The chemical problem at this site was to satisfy exposed backbone and nonpolar side chains with the same small protein. The target, a KAP NTPase domain-containing protein from Robertkochia, offered a strand edge and a loop for hydrogen bonding, beside a leucine- and tyrosine-bearing surface bordered by charges. None of these binders was made or assayed, and every structure and outcome was computed.

Target sequence: MILKSLKDKAIDKRIRRELQREGERYLSAPGDIRSLAIIIDYDKLADIRPLLQLATALNVANEKVFILGYVEKVHKSVNYLIPVFSEATVKGNGLVRSNEVQDFLSRNYDLLINYYGQATPVMKLMTVLTRASFKVGLSADLSDFNDLTLLTEPGDFENFRDELVKYLKILSNK

Starting minibinder, 77 residues: MLRLRRISLIIKRSHDGGGKSKLTVIIRLEYDDDGEDVVLEVSLSRGNTEKILKHLDEEEAEMIRRVFEVLAEALEE

Structure prediction before any mutation:
Amino acid sequence: MILKSLKDKAIDKRIRRELQREGERYLSAPGDIRSLAIIIDYDKLADIRPLLQLATALNVANEKVFILGYVEKVHKSVNYLIPVFSEATVKGNGLVRSNEVQDFLSRNYDLLINYYGQATPVMKLMTVLTRASFKVGLSADLSDFNDLTLLTEPGDFENFRDELVKYLKILSNK
Amino acid sequence: MLRLRRISLIIKRSHDGGGKSKLTVIIRLEYDDDGEDVVLEVSLSRGNTEKILKHLDEEEAEMIRRVFEVLAEALEE
Repeated sequence: MILKSLKDKAIDKRIRRELQREGERYLSAPGDIRSLAIIIDYDKLADIRPLLQLATALNVANEKVFILGYVEKVHKSVNYLIPVFSEATVKGNGLVRSNEVQDFLSRNYDLLINYYGQATPVMKLMTVLTRASFKVGLSADLSDFNDLTLLTEPGDFENFRDELVKYLKILSNK
Repeated sequence: MLRLRRISLIIKRSHDGGGKSKLTVIIRLEYDDDGEDVVLEVSLSRGNTEKILKHLDEEEAEMIRRVFEVLAEALEE
């Protein structure tokens, strides 16, 4: 196991490389949302059912909604309802060692929602590695990676849902 | 040479505990300066919005103007 500070630096370097590879990303109107990715802090969000209400509010079919959860530690004996990742899932060179996470990352999404307040370096990496036409986050730490950052309290899901739907309509001129 | 690379928005809603809310709309402009990232974050106001937006493409400026006008009017009472 390498020192965490060295791993964090390697992850930060991978993040910067991926942002450079992305190139220019101007603010553009969100298109139709047919596929939705959501990254959450699963340790802090016990119930994922409200996220399906968000998908409904965005008119996204449930089979086109993909949720990825951060946990502090992946426990082998736990049946997780969604794919999960932790610090250990990402190796010291930034490689992701999980088939489920790689499958999540293999898709192209219309919208990514980063629904968490604080981000570890591995959470930032997952945001950057997720390919989405439009990215929304809740954290100032993620403003470098998101097209829209909504600085609201994470525990007020219904307010976040209503605000997000409102701003997406304004940006899309609908 | 500064080359605009990324435009994003930050919308901050805060409460003073009495039921009032304050809304801040921040435009985040990221430039590439010969391989260095230079970031400018500016809170939009009625006095500075057009001054800032004139440096953007008209389509981008109109989107940001629309967001600001809708949000600014919702908070004025």

The binder's first strand paired with target D147, T149 and L151 and with the loop at R25 to L27, while its second helix covered target L27, Y167, I170 and L171. Each design was compared with the baseline, the best sequence up to that point.

The first design, R3K/R13K, was predicted to be harmless, and the baseline stayed. Binder K3 kept the salt bridge to target E24, so either basic residue seemed to serve. K13 only grazed target E163, giving up the arginine's salt bridge and backbone bond to L151, which suggested that these contributed little overall.

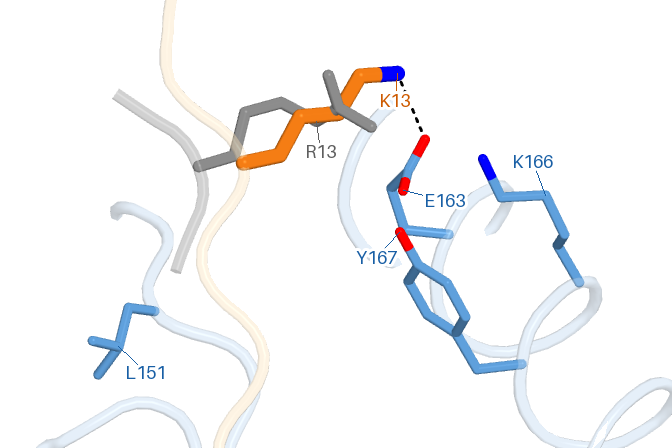
R13K near target L151, E163, K166 and Y167, with the old side chain gray, the new one orange and target residues blue. The close-ups each come from a single predicted structure, whose polar contacts are dashed; the text follows the consensus of the predictions, so the two can differ.

With L4K/D37L/R66Q, the modelled interface deteriorated sharply, and no reliable pose emerged. Binder L4 had lain against target Y26, D37 had formed a salt bridge with target R16, and R66 had hydrogen-bonded to the backbone of target I170. All changed chemical character together, so the damage could not be assigned.

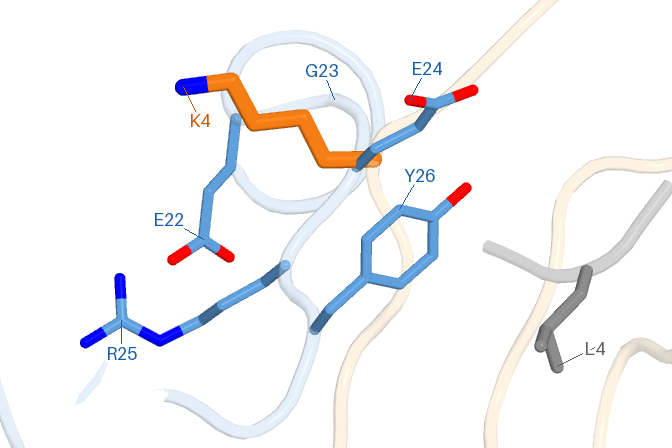
L4K laid onto the earlier pose, near target E24, R25 and Y26.

R3Q/L4R/D37N was disfavored by the calculation. The neutral amides at binder positions 3 and 37 lost the salt bridges to target E24 and R16, and R4 left target Y26 for Q20. Binder R5 now touched Y26, but apparently could not make up for the lost charge pairs and leucine contact.

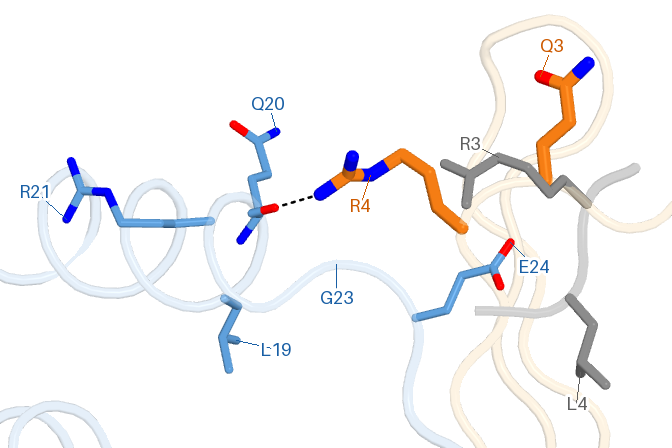
L4R and R3Q near target Q20 and E24, with the old binder laid onto the new pose.

L4M/R5K/I64T made the binder less likely to bind, by the model. M4 still touched target Y26 but lost its backbone hydrogen bond, while K5 preserved pairing with target R25. In the binder helix, the smaller, more polar T64 no longer reached target L27. Poorer coverage of this nonpolar patch was one plausible cost.

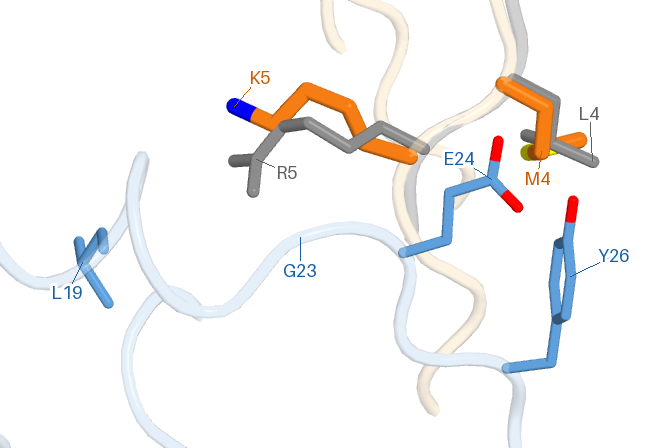
R5K and L4M near target L19, E24 and Y26.

I11Y/R28W was predicted to be very harmful, leaving the binder without a dependable placement. Binder I11 had sat among target L148, L150 and Y167, where a bulky ring with a hydroxyl might fit poorly. Tryptophan also removed the charge that had paired binder R28 with target D144, so either replacement could have been responsible.

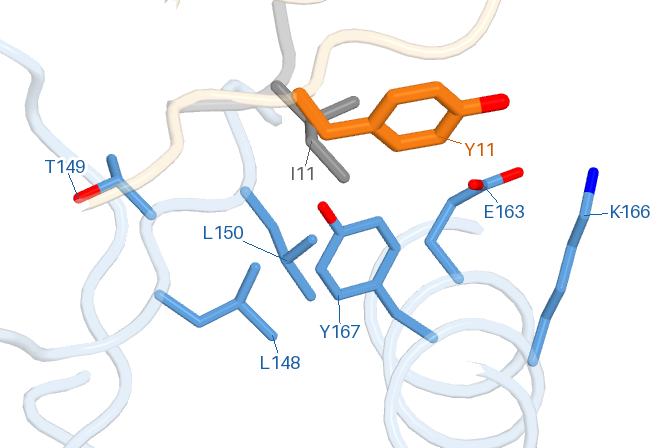
I11Y near target L148, L150 and Y167.

The calculation strongly disfavored R5K/I10E/I11Y, and the pose was too uncertain to read. Binder R5 had paired through its backbone with target R25, and I10 had rested against target T149 and L151, an unpromising spot for a carboxylate. The recurrence of Y11 cast suspicion on it without isolating its effect.

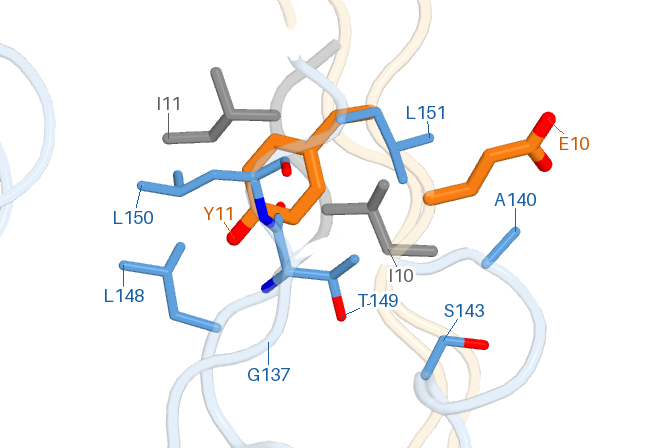
I11Y and I10E laid onto the earlier pose, near target L148, T149, L150 and L151.

I10T/R13K left the modelled interface about as good as before, and was not adopted. Threonine, branched like isoleucine, maintained the contacts with target T149 and L151, so binder position 10 tolerated some polarity. This time K13 bridged to target E163, though it still sat near the like charge of target K166.

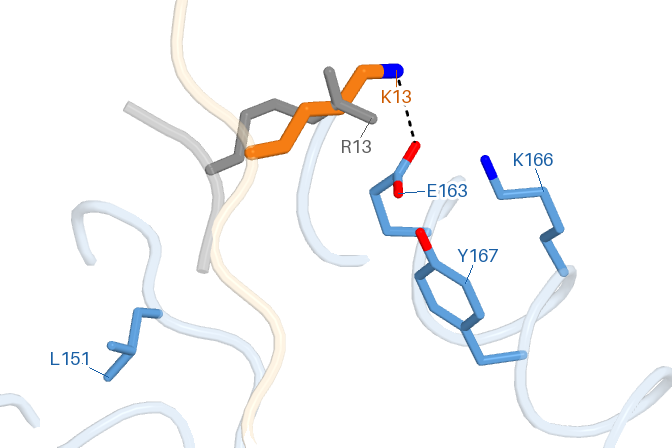
R13K near target E163, K166 and Y167.

I7A/R28E/R66H was far less likely to bind, by the model, and yielded no trustworthy pose. Binder I7 had touched target Y26 and L27, and R66 had met target I170 and N173. Reversing the charge at binder position 28 could have turned attraction to target D144 into repulsion, although the design did not separate this from the other changes.

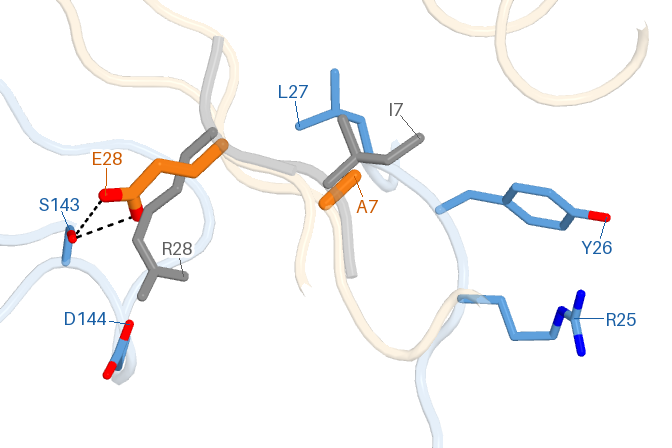
I7A and R28E near target Y26, L27, S143 and D144.

The modelled interface deteriorated with I11F/E41D/R66A. Binder F11 retained the backbone pairing and the contacts with target L148, L150 and Y167, so a ring could be accommodated, though perhaps not comfortably. A66 lost the arginine's hold on target I170 and N173, another possible cost. Position 41 made no lasting contact with either acid.

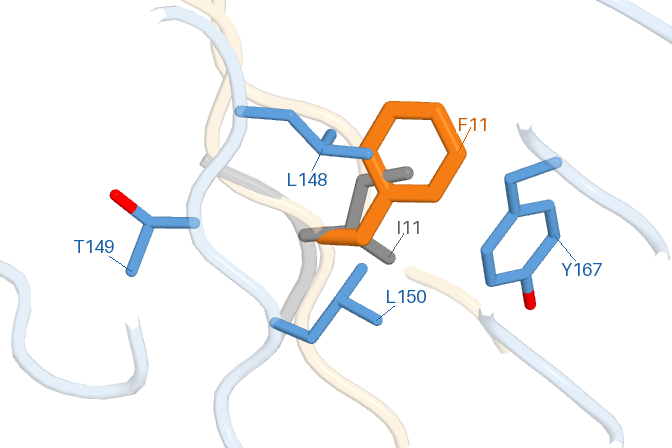
I11F near target L148, L150 and Y167.

R13E/E30R/V70R was favored by the calculation and became the baseline. Binder E13 formed a salt bridge with target K166 and a hydrogen bond to Y167, despite lying close to the acidic E163. R70 kept the valine's contact with target I170 and added a hydrogen bond to N173, as suits a long aliphatic stem with a polar tip. R30 merely brushed target L19 and E22. The new polar contacts may have outweighed losses elsewhere, including binder I11's contact with target L150, but no single replacement could be credited.

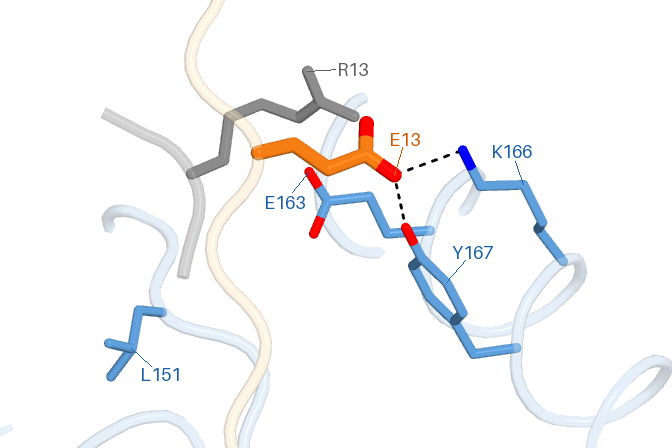
R13E near target E163, K166 and Y167.

L4V/D32F/D37E was strongly disfavored against this new baseline. The shorter V4 lost both the backbone bond and the side-chain contact with target Y26, and only skimmed E24. Binder F32 found no partner where aspartate had grazed target Q20, and E37 remained marginal. Losing Y26 was the most visible explanation, though an unpartnered aromatic ring might also have hurt.

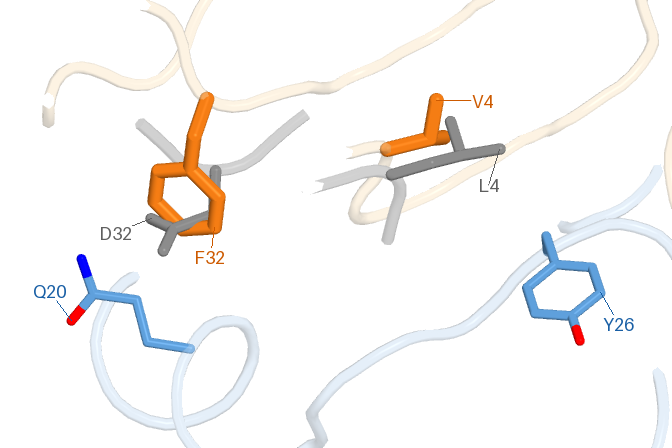
L4V and D32F near target Q20 and Y26.

I7A/E36K was predicted to be harmless, and the baseline was retained. Binder A7 still touched target Y26 and L27, and paired with the backbone of L27 as well as R25. Position 36 stayed clear of the target. A methyl group therefore seemed sufficient at position 7, which shifted suspicion for the earlier I7A/R28E/R66H result toward the lost arginines.

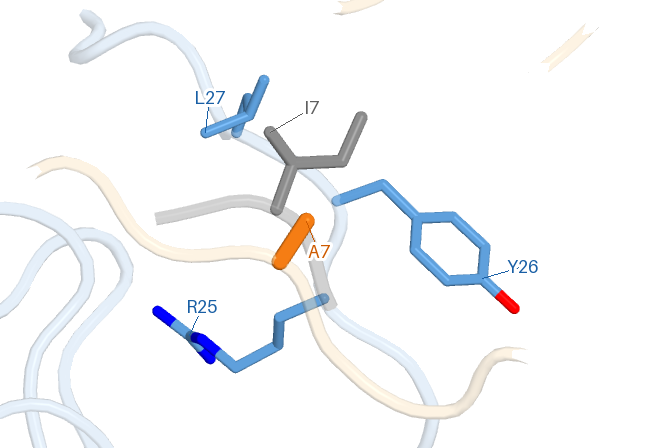
I7A near target R25, Y26 and L27.

With E13F/D32L, the binder became much less likely to bind, by the model. F13 touched target E163 and restored the backbone bond to L151, but could not reproduce the salt bridge to K166 or the hydrogen bond to Y167. Binder L32 made no steady contact. Both replacements exchanged an acid for a hydrophobe, probably a poor trade in polar surroundings.

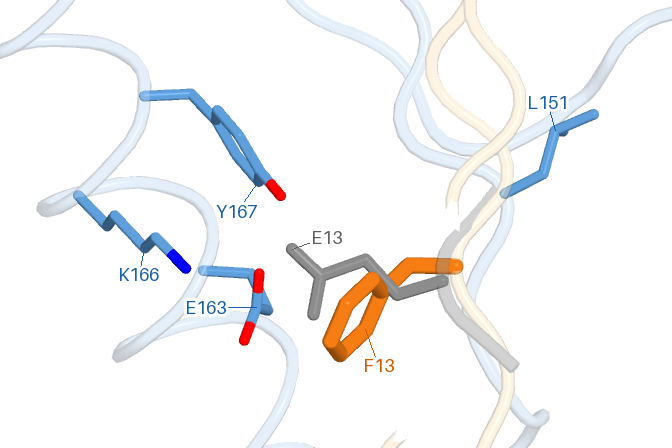
E13F near target L151, E163, K166 and Y167.

R3N/L9Y/K12W was predicted to be harmful. Binder N3 lost the salt bridge to target E24, and W12 simply kept the lysine's contact with target L151. Y9 held its backbone pairing and touched target L171, but lost L27 and L148. Binder positions 5 and 7 also lost their pairing with target R25, suggesting that the strand had shifted against the loop.

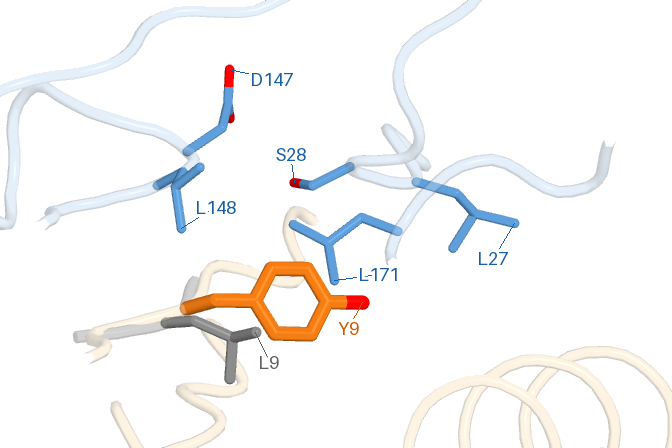
L9Y near target L27, L148 and L171.

The calculation was indifferent to R6Q/I7V, which was not carried forward. Binder Q6 gave up salt bridges to target E22 and D147, but escaped the like charge of target R25 and hydrogen-bonded to the backbone of S143, D144 and N146. These effects may have cancelled. V7, like alanine, preserved the contacts with target Y26 and L27.

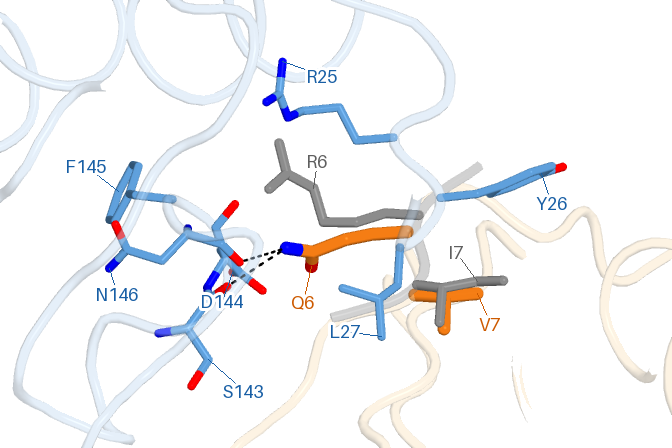
R6Q and I7V near target R25, L27, S143, D144 and N146.

With I7A/I11L the modelled interface improved, and this design became the baseline. Binder L11 regained target L150 while keeping L148, Y167 and the strand pairing, and A7 again bonded to the backbone of target L27. Binder L23 and I27 now reached target Y167 and L27, respectively, although binder R5 lost its hydrogen bonds. Since I7A had been neutral alongside E36K, leucine was the likelier contributor, alone or together with alanine. Moving the branch one carbon outward may have fitted this nonpolar recess better.

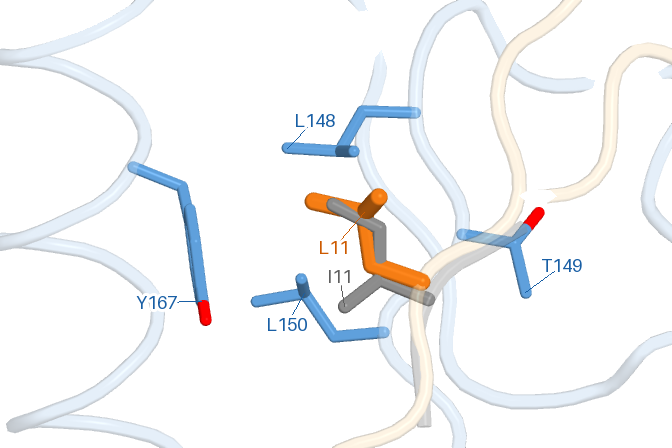
I11L near target L148, L150 and Y167.

L4M/S8Y/M63L was predicted to be severely harmful. Binder M4 and L63 preserved their predecessors' contacts in the target's Y26 and L27 patch. S8 had hydrogen-bonded to the backbone of target S143 and touched D147, whereas Y8 engaged D144, from which binder R6 and R28 lost contacts. The ring may have crowded this polar corner, but the contacts did not fully explain so large a decline.

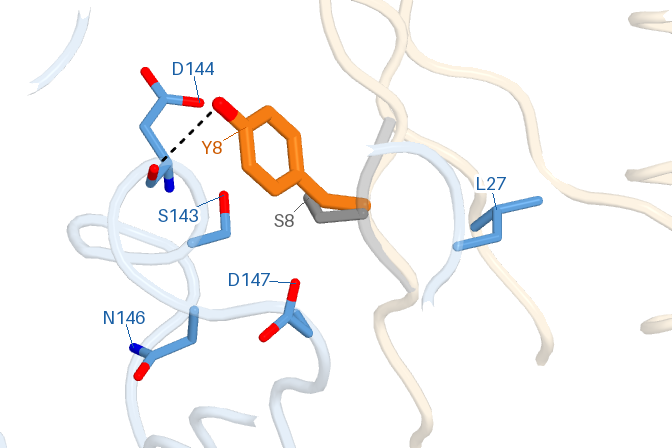
S8Y near target S143, D144 and D147.

K12E/G18N made the binder neither more nor less likely to bind, by the model, so the baseline stood. E12 touched target L151 as lysine had, suggesting that the aliphatic stem mattered more than the charge. Binder position 18, in a loop, stayed away from the target.

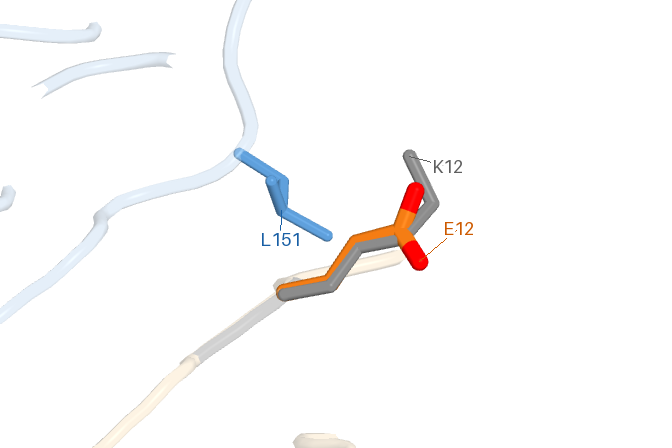
K12E beside target L151.

The best design overall carried I7A/I11L/R13E/E30R/V70R. The calculation favored it by a wide margin over the start, and its interface was confidently predicted.

Final sequence: MLRLRRASLILKESHDGGGKSKLTVIIRLRYDDDGEDVVLEVSLSRGNTEKILKHLDEEEAEMIRRVFERLAEALEE

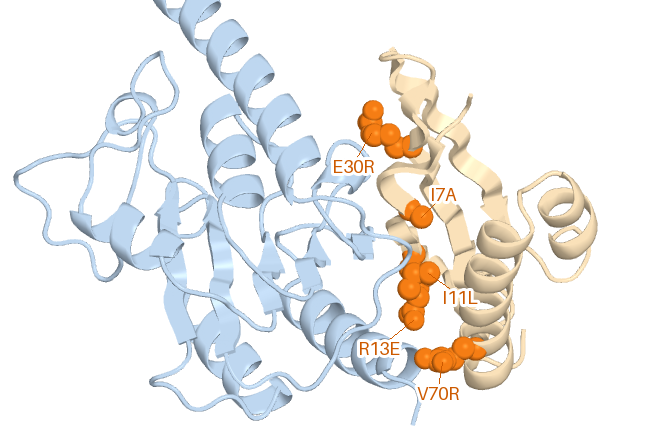
The final complex, with the target pale blue, the binder pale orange and side chains that differ from the start as orange spheres.

The predictions favored a binder whose first strand paired with the target loop at position 7 and with target D147, T149 and L151 at positions 9 and 11. Leucines at binder positions 4, 9 and 11 covered target Y26, L148, L150, Y167 and L171, supported by M63, V67 and L71 in the binder helix. Alanine sufficed at position 7, and a small serine suited position 8. Positions 6, 10 and 12 allowed some variation.

At the rim, the favored arrangement placed a basic residue at binder position 3 for target E24, glutamate at 13 for target K166 and Y167, arginines at 28 and 30 for target D144, and arginine at 70 along target I170 and L171. The calculation disfavored designs with aromatic rings at positions 8, 9, 11 or 13, hydrophobes at 32, or replacements of L4 or R28. Because those changes always came with others, each remained a caution and fell short of a proven rule.